# Fitting a nanobody to a Vibrio DUF2513 protein

The surface this nanobody covers, on a DUF2513 domain-containing protein from Vibrio, combines a helix bearing positive charges, an exposed strand and the loops beside them. Hydrophobic side chains lie among the polar ones.

Target sequence: MKRDMALIRRLLLSIEKHPDRISGFNFENYKPEDINYHVALLIDAGLLEGDYVRSHSSSSMAPARFVITSMTWAGHEFLDNLRQEDVWNVIKTKFKDDSVATVIAVAKDLAANFAKKKLKGLMDENEP

Starting nanobody: EVQLVESGGGLVQAGGSLRLSCVASGIDTLKEDNAWYRQPPGNERDWVATIEEDATMFADSVKGRFTVSRDNAKNTLYLQMNSLEPEDTATYYCWDDESKIWGQGTLVTVSS

The two are predicted to dock like this:
Amino acid sequence: MKRDMALIRRLLLSIEKHPDRISGFNFENYKPEDINYHVALLIDAGLLEGDYVRSHSSSSMAPARFVITSMTWAGHEFLDNLRQEDVWNVIKTKFKDDSVATVIAVAKDLAANFAKKKLKGLMDENEP
Amino acid sequence: EVQLVESGGGLVQAGGSLRLSCVASGIDTLKEDNAWYRQPPGNERDWVATIEEDATMFADSVKGRFTVSRDNAKNTLYLQMNSLEPEDTATYYCWDDESKIWGQGTLVTVSS
Repeated sequence: MKRDMALIRRLLLSIEKHPDRISGFNFENYKPEDINYHVALLIDAGLLEGDYVRSHSSSSMAPARFVITSMTWAGHEFLDNLRQEDVWNVIKTKFKDDSVATVIAVAKDLAANFAKKKLKGLMDENEP
Repeated sequence: EVQLVESGGGLVQAGGSLRLSCVASGIDTLKEDNAWYRQPPGNERDWVATIEEDATMFADSVKGRFTVSRDNAKNTLYLQMNSLEPEDTATYYCWDDESKIWGQGTLVTVSS
């Protein structure tokens, strides 16, 4: 199954709003197996706390069931960078095929760079 | 002036089904997050399901048995409850995240 950064971002946005245990997700434009695959990916990457179970009767890469208990600190940091419009626009166009680890690092660097530009703009407005 | 009114509760035997409705009046609530919670007798209010614009989410206790939907034209949130168990007995409340309000609740009793 191919990694989908748009789905990853969408999942993290929903999970952040719901701190309760989540065992079911449905998205209108995604198959359940794609969703379950990405949930497992996010747990394995350390961005979510949770667990999942693979089916013993199937060679499917997607887990049969999952439970999400919380978003990790690393998950929050990644989402905070990824939700920023400037950062997301770069990721979705220029880094969509990169590994999750690479996207995490790039999102952090982009967020820091855009924050520096914003701070400089604010300091210039306050100086004669 | 935003009000949420639940209906559809009642007594049902285990294995049965019910559909709850929550009608919103006032501010349009169907473009934001809406949720169902339930409060079993003598217990705290527990999250059941949430609907977003393009997504639904469910607690472990109801996954596979309940579905949530809404009808924007009627400003109504629905909870379809199938394969009901005695543990599903509770007062069910709808929640609107935009206005931060609860409905008054509808009692569901599931007998064995």

The structures and binding effects described here are all computed, and none has been measured. Residues are numbered sequentially along each chain, not by an antibody scheme.

The starting binder relies mostly on its CDR2 loop. Its Glu52 and Asp54, with Asp33 from CDR1, form salt bridges to the target helix, which carries Arg10 and Lys17. Binder Thr56 and Phe58 pair their backbones with the target strand at Ser23, Gly24 and Asn26. Between them, binder Met57 rests against target Ser14, His18, Ile22 and Phe25. Each mutant is made from the running best, initially this design, and compared with it.

## Mutant 1

What does Thr50Tyr + Glu52Lys + Ala55Leu + Thr56Phe do in CDR2? It is predicted to weaken binding greatly, and no reliable pose emerges. Binder Glu52 had formed salt bridges with target Arg10 and Lys17, so a lysine there plausibly meets repulsion. The three bulkier side chains may contribute too.

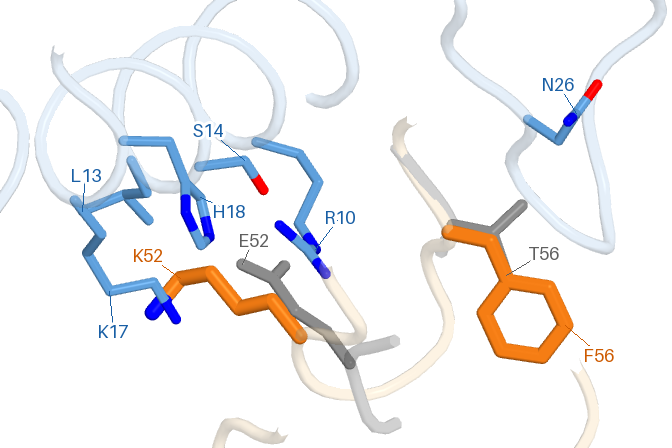
Thr56Phe and Glu52Lys laid onto the earlier pose near target Arg10, Lys17 and Asn26, with old side chains gray, new ones orange and target residues blue. Throughout, dashed lines are the polar contacts of just the one model drawn; some don't hold up in repeat predictions, and the text doesn't count them.

## Mutant 2

How does Met57Ile + Phe58Trp fare? This is a far better predicted binder and becomes the running best. Binder Ile57 keeps target Ile22 and Phe25 while letting go of Ser14 and His18. Binder Trp58 retains the backbone pairing, adds a hydrogen bond to target Ser23 and lies against Ser23, Gly24 and Phe25. Glycine leaves a strand's surface open, which may suit the broad indole ring, although the two mutations share the credit.

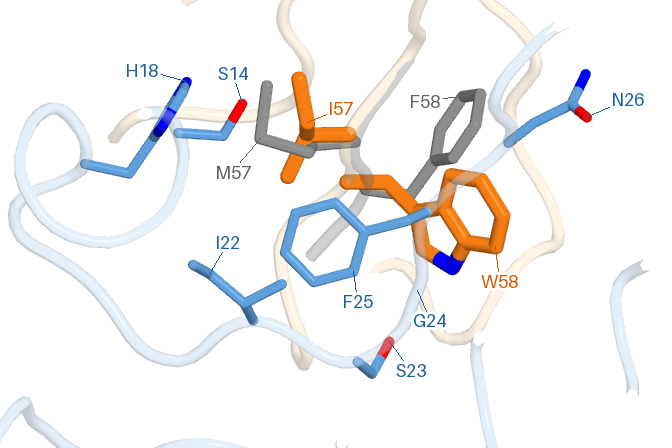
Phe58Trp and Met57Ile beside target Ile22, Ser23, Gly24 and Phe25.

## Mutant 3

What follows from Ile57Asp + Ala59Thr? The pair is predicted to be strongly deleterious, leaving the binder's placement uncertain. Binder Ala59 had only grazed the target, whereas Ile57 sat against target Ile22 and Phe25. Burying a charge beside those hydrophobic residues is the likelier cost.

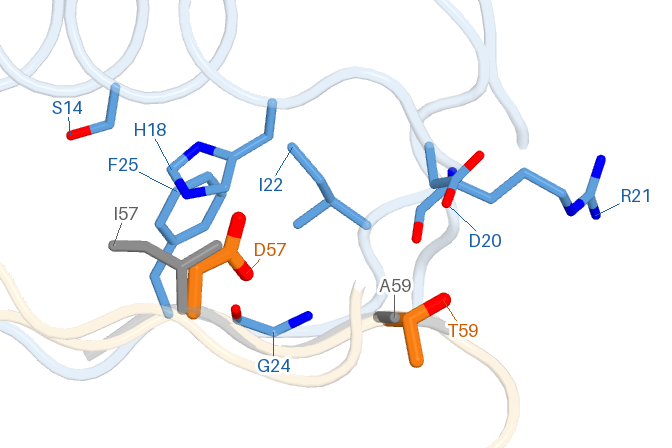
Ile57Asp and Ala59Thr laid onto the earlier pose near target Arg21, Ile22 and Phe25.

## Mutant 4

And Glu53Pro + Ile57Val? These mutations are predicted to improve binding, and both are carried forward. The smaller binder Val57 still touches target Ile22 and Phe25 and now meets His18 as well. Binder position 53 makes no lasting contact before or after. Proline might help by stiffening CDR2, but its share cannot be separated from valine's.

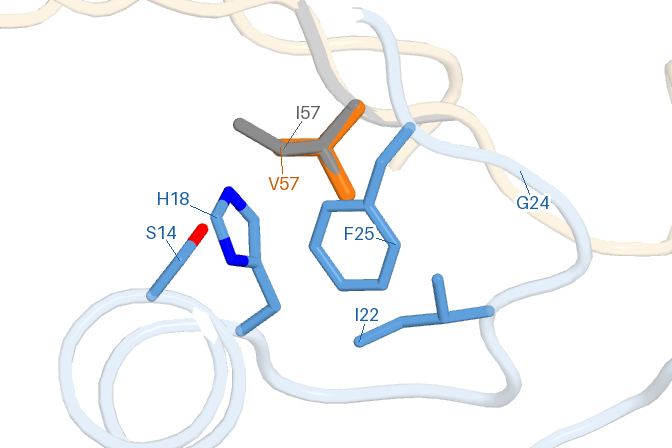
Ile57Val among target His18, Ile22 and Phe25.

## Mutant 5

Where does Asp33Asn + Glu52His + Asp54Gln + Ala59Val lead? It gives a much poorer predicted binder with no dependable pose. The binder acids that paired with target Arg10 and Lys17 are all replaced. Their successors can form hydrogen bonds but carry no negative charge, which probably removes much of the attraction to the helix.

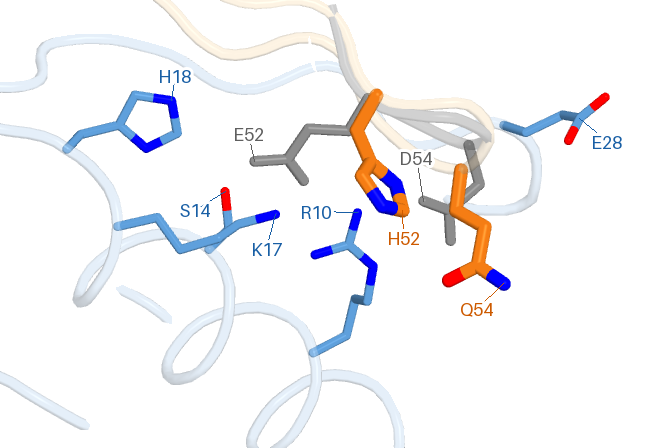
Glu52His and Asp54Gln laid onto the earlier pose near target Arg10, Lys17 and Glu28.

## Mutant 6

What is the effect of Thr50Glu + Glu52Asp? It is predicted to impair binding severely. Binder Glu50 keeps threonine's contacts with target His18 and gains a salt bridge to Lys17. The shorter binder Asp52 holds target Lys17 but loses Arg10 and Ser14. Extra negative charge is apparently not enough: the reach and placement of each acid seem to matter.

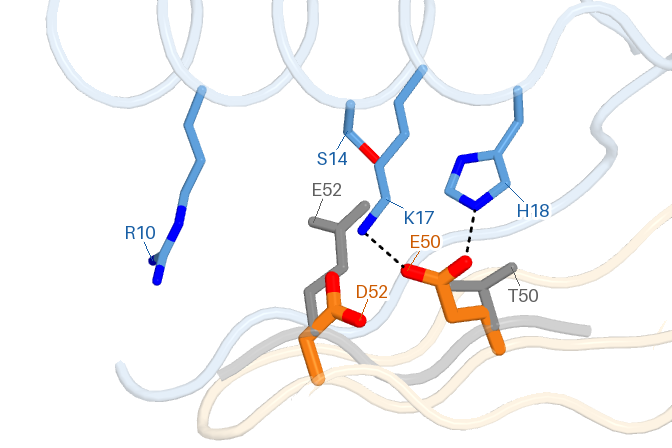
Glu52Asp and Thr50Glu facing target Arg10, Ser14, Lys17 and His18.

## Mutant 7

How does Asp54Asn + Trp58Val compare? It is a far poorer predicted binder. Both positions keep their backbone hydrogen bonds, but binder Asn54 gives up the salt bridge to target Arg10. Binder Val58 covers only target Gly24, where tryptophan also covered Ser23 and Phe25. Either side-chain loss could explain the decline.

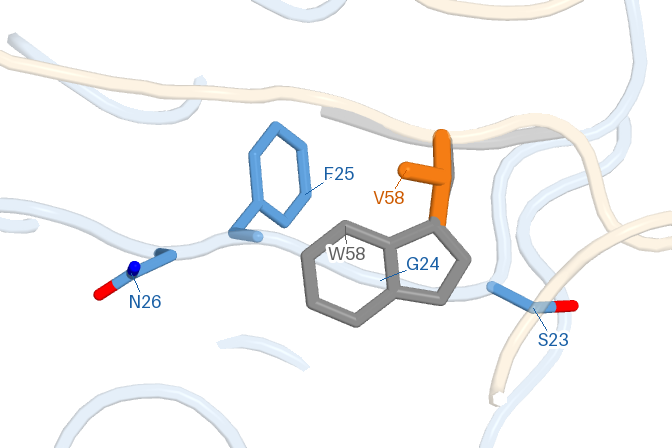
Trp58Val over target Ser23, Gly24, Phe25 and Asn26.

## Mutant 8

What about Val57Leu + Trp58Asn? This pair is predicted to weaken binding. Binder Leu57 trades target Ile22 for Ser14, while binder Asn58 preserves the backbone pairing without tryptophan's packing. A new hydrogen bond from binder Thr56 to target Asn26 seems not to make up the difference.

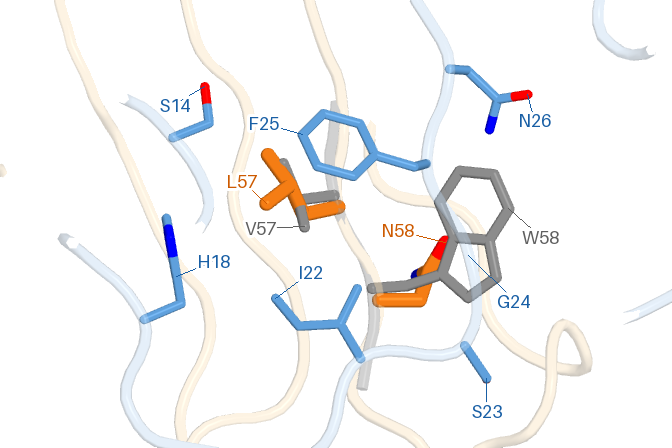
Trp58Asn and Val57Leu near target Ser14, Ile22, Gly24 and Phe25.

## Mutant 9

Does Thr56Leu + Trp58Val help or hurt? It is predicted to be highly deleterious. Binder Leu56 pairs with the backbone of target Asn26 just as threonine did. Binder Val58 also stays paired, but the ring's cover over target Ser23 to Phe25 is gone, suggesting that backbone bonds need support from side chains.

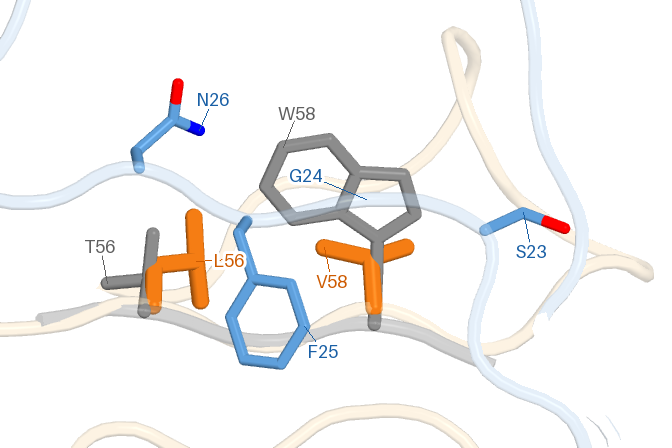
Trp58Val and Thr56Leu along target Ser23 to Asn26.

## Mutant 10

What comes of Asp33Asn + Ala55Pro + Val57Ile + Ala59Met? The set is predicted to impair binding greatly, and the pose becomes uncertain. Binder position 33 loses the charge that paired with target Lys17. Proline may distort the loop beside target Phe27, and methionine may crowd target Ser23, but no single cause can be identified.

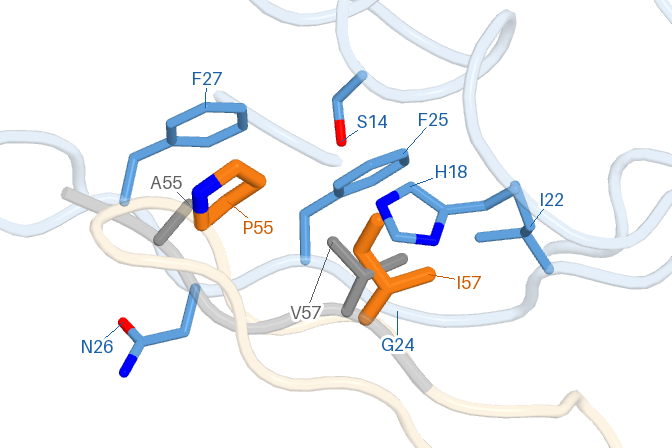
Val57Ile and Ala55Pro with target His18, Ile22, Phe25 and Phe27.

## Mutant 11

How does the binder respond to Thr50Leu + Asp54Asn + Ala55Glu + Thr56Trp? It becomes a much poorer predicted binder, without a trustworthy pose. Leucine cannot make the side-chain hydrogen bond that binder Thr50 offered target His18, and asparagine cannot form a salt bridge with target Arg10. Putting a charge beside target Phe27 may add to the cost.

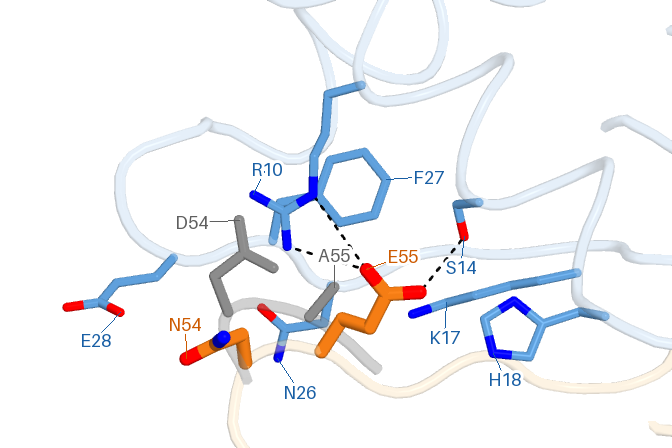
Ala55Glu and Asp54Asn with target Arg10, Phe27 and Glu28.

## Mutant 12

What happens with Asp33Pro + Glu52Asp + Asp54Asn + Ala55Asn? These mutations are predicted to weaken binding sharply, and the complex cannot be modelled with confidence. Of the binder acids facing target Arg10 and Lys17, two vanish and one is shortened. As in mutant 5, poorer charge pairing is a reasonable explanation.

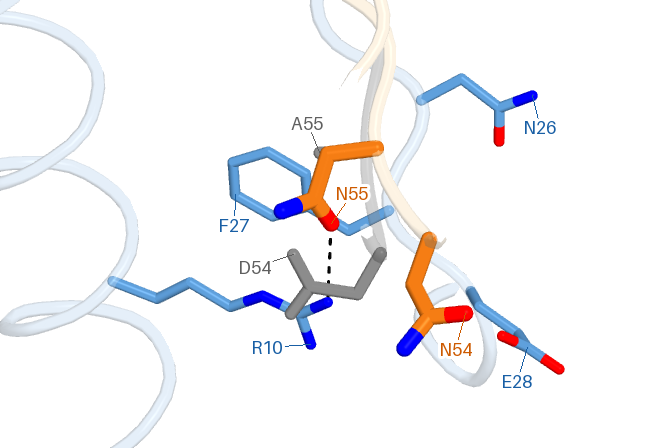
Asp54Asn and Ala55Asn near target Arg10, Asn26, Phe27 and Glu28.

## Mutant 13

Which way does Asp54Ala + Ala55Gln + Thr56Tyr + Trp58Phe go? It is predicted to be strongly deleterious. With no settled pose, only the old contacts offer clues: the binder loses an acid that paired with target Arg10, and the ring that lay over target Gly24 and its neighbours shrinks.

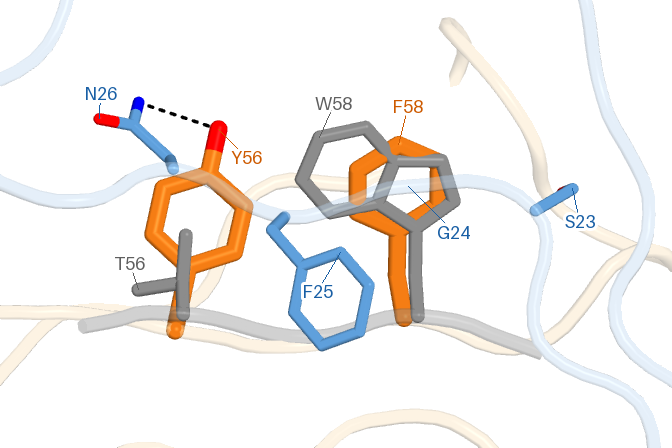
Trp58Phe and Thr56Tyr beside target Ser23 to Asn26.

## Mutant 14

What comes of Asp28Pro + Asp33Thr + Ala55Tyr + Ala59Gly? The combination is predicted to strengthen binding, and all four mutations enter the running best. Where binder Ala55 touched only target Phe27, Tyr55 also lies against target Ser14 and His18 and hydrogen-bonds to them. A ring tipped with a hydroxyl seems well suited to this partly polar patch, though it is not tested alone.

Binder Thr33 holds target Lys17 by a hydrogen bond in place of a salt bridge, binder Gly59 keeps the backbone bond to target Ser23, and binder position 28 still makes no stable contact. Meanwhile binder Glu52 leaves target Arg10 and Ser14 and settles against Lys17 and His18, so those particular bonds appear dispensable in this setting.

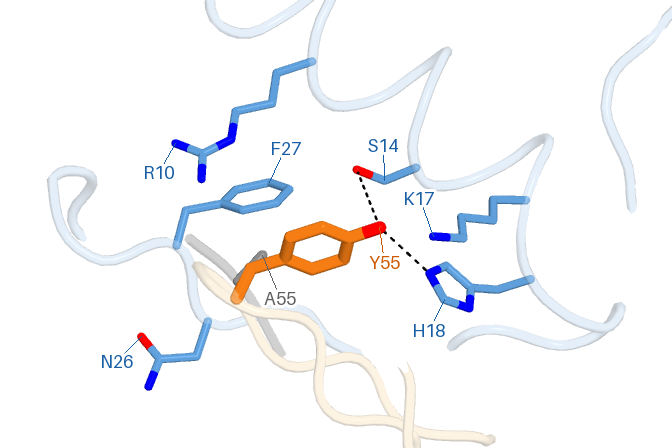
Ala55Tyr among target Ser14, His18 and Phe27.

## Mutant 15

How does Tyr55Gly + Trp58Tyr + Gly59Ala + Glu98Lys fare? The result is a far poorer predicted binder. Binder Gly55 loses target Ser14 and His18 and hardly reaches Phe27. Binder Tyr58 covers target Gly24 alone, where tryptophan spanned Gly24 to Asn26, and binder Ala59 lacks the bond to target Ser23. Binder position 98, in CDR3, makes no consistent contact either way, so the CDR2 losses are the likelier cause.

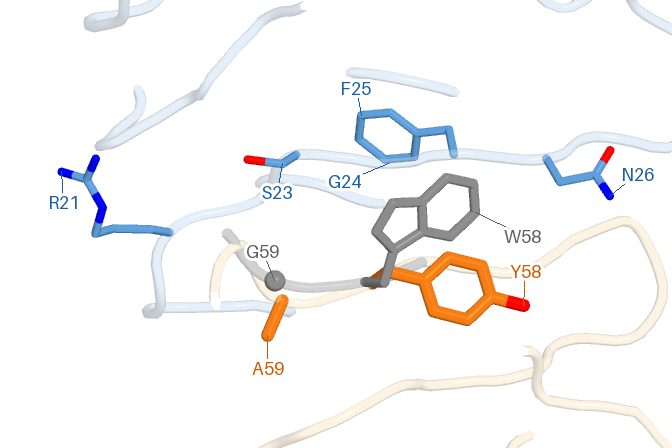
Trp58Tyr and Gly59Ala near target Arg21, Ser23, Gly24 and Phe25.

## Mutant 16

What does Trp58Ser + Gly59Asp bring? It is predicted to impair binding heavily. Binder Ser58 maintains the backbone pairing but is presumably too small to cover the target strand. Binder Asp59 loses the bond to target Ser23 and merely brushes Arg21, forming no salt bridge despite the opposite charges.

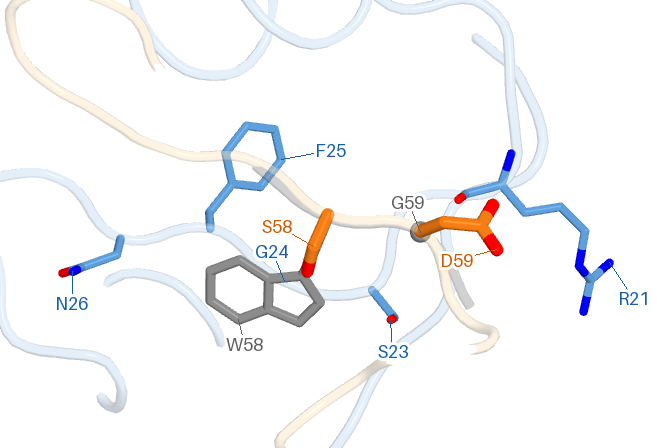
Trp58Ser and Gly59Asp beside target Arg21, Ser23 and Gly24.

## Mutant 17

And Asp54Asn + Val57Ile + Trp58Phe + Gly59Ser? Together they are predicted to weaken binding greatly. Binder Ile57 keeps valine's partners, but Asn54 loses its bonds to target Arg10. Binder Phe58 packs only against target Gly24, and binder Ser59 drops the bond to target Ser23. Changes that each look conservative can apparently add up to a large loss.

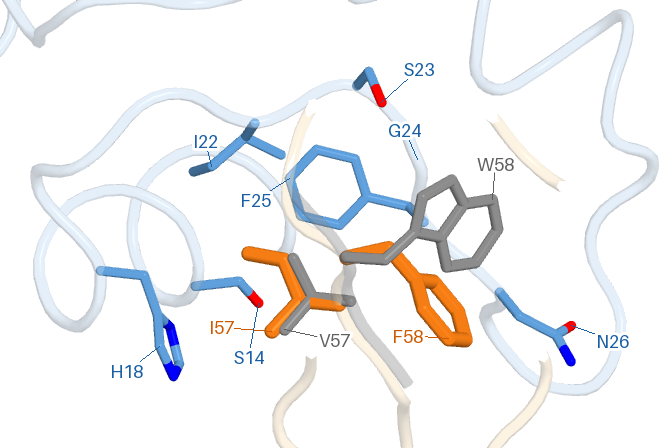
Trp58Phe and Val57Ile with target His18, Ile22, Gly24 and Phe25.

## Mutant 18

What is the effect of Thr56Pro + Gly59Pro? The pair is predicted to be severely deleterious. The pose moves, and the binder's backbone bonds from position 56 to target Asn26 and from position 59 to target Ser23 disappear. Proline lacks an amide hydrogen and restricts backbone shape, which probably disrupts pairing along the strand.

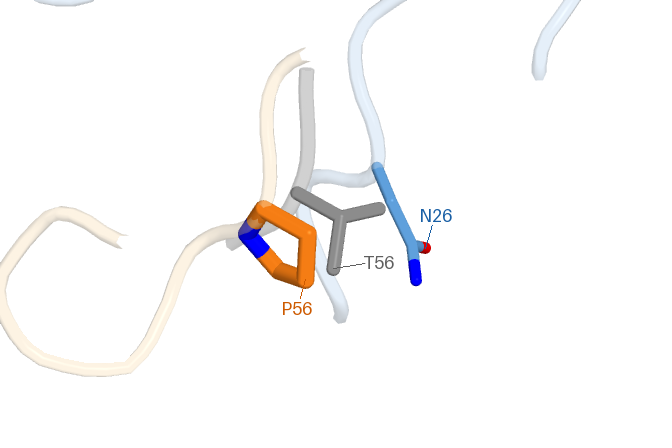
Thr56Pro beside target Asn26.

## What this target wants from a binder

The overall best is mutant 14, a far better predicted binder than the start, with a confidently modelled interface. It carries Asp28Pro + Asp33Thr + Glu53Pro + Ala55Tyr + Met57Val + Phe58Trp + Ala59Gly.

Final sequence: EVQLVESGGGLVQAGGSLRLSCVASGIPTLKETNAWYRQPPGNERDWVATIEPDYTVWGDSVKGRFTVSRDNAKNTLYLQMNSLEPEDTATYYCWDDESKIWGQGTLVTVSS

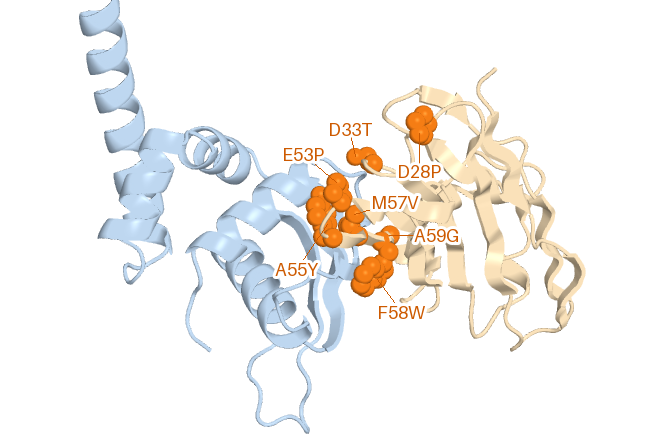
The whole final complex, with the target pale blue, the binder pale orange and side chains that differ from the start as orange spheres.

Because every mutant combines mutations, the preferences at single positions are inferences.

Along the target strand, the predictions favor a binder backbone free to hydrogen-bond at positions 56, 58 and 59, with tryptophan at 58 covering target Gly24 to Asn26. Every mutant that replaces this tryptophan fares worse, even with another aromatic. They also favor a compact hydrophobic residue such as valine at binder position 57, against target His18, Ile22 and Phe25, and glycine or alanine at binder position 59. The framework extends the interface, with binder Trp47 against target Pro19 and Ile22 and binder Asp60 paired with target Arg21.

Toward the helix, the predictions favor binder Glu52 for target Lys17 and binder Asp54 for target Arg10. Binder position 33 can do without its charge, at least as threonine in the final combination. Binder Thr50 and Tyr55 both rest against target His18, with the tyrosine also reaching target Ser14 and Phe27.

The changes to avoid in the binder, on these predictions, are neutralizing, reversing or shortening the acid at 52, removing the acid at 54, placing a charge at 57, shrinking the ring at 58, and putting proline where the backbone pairs with the target strand.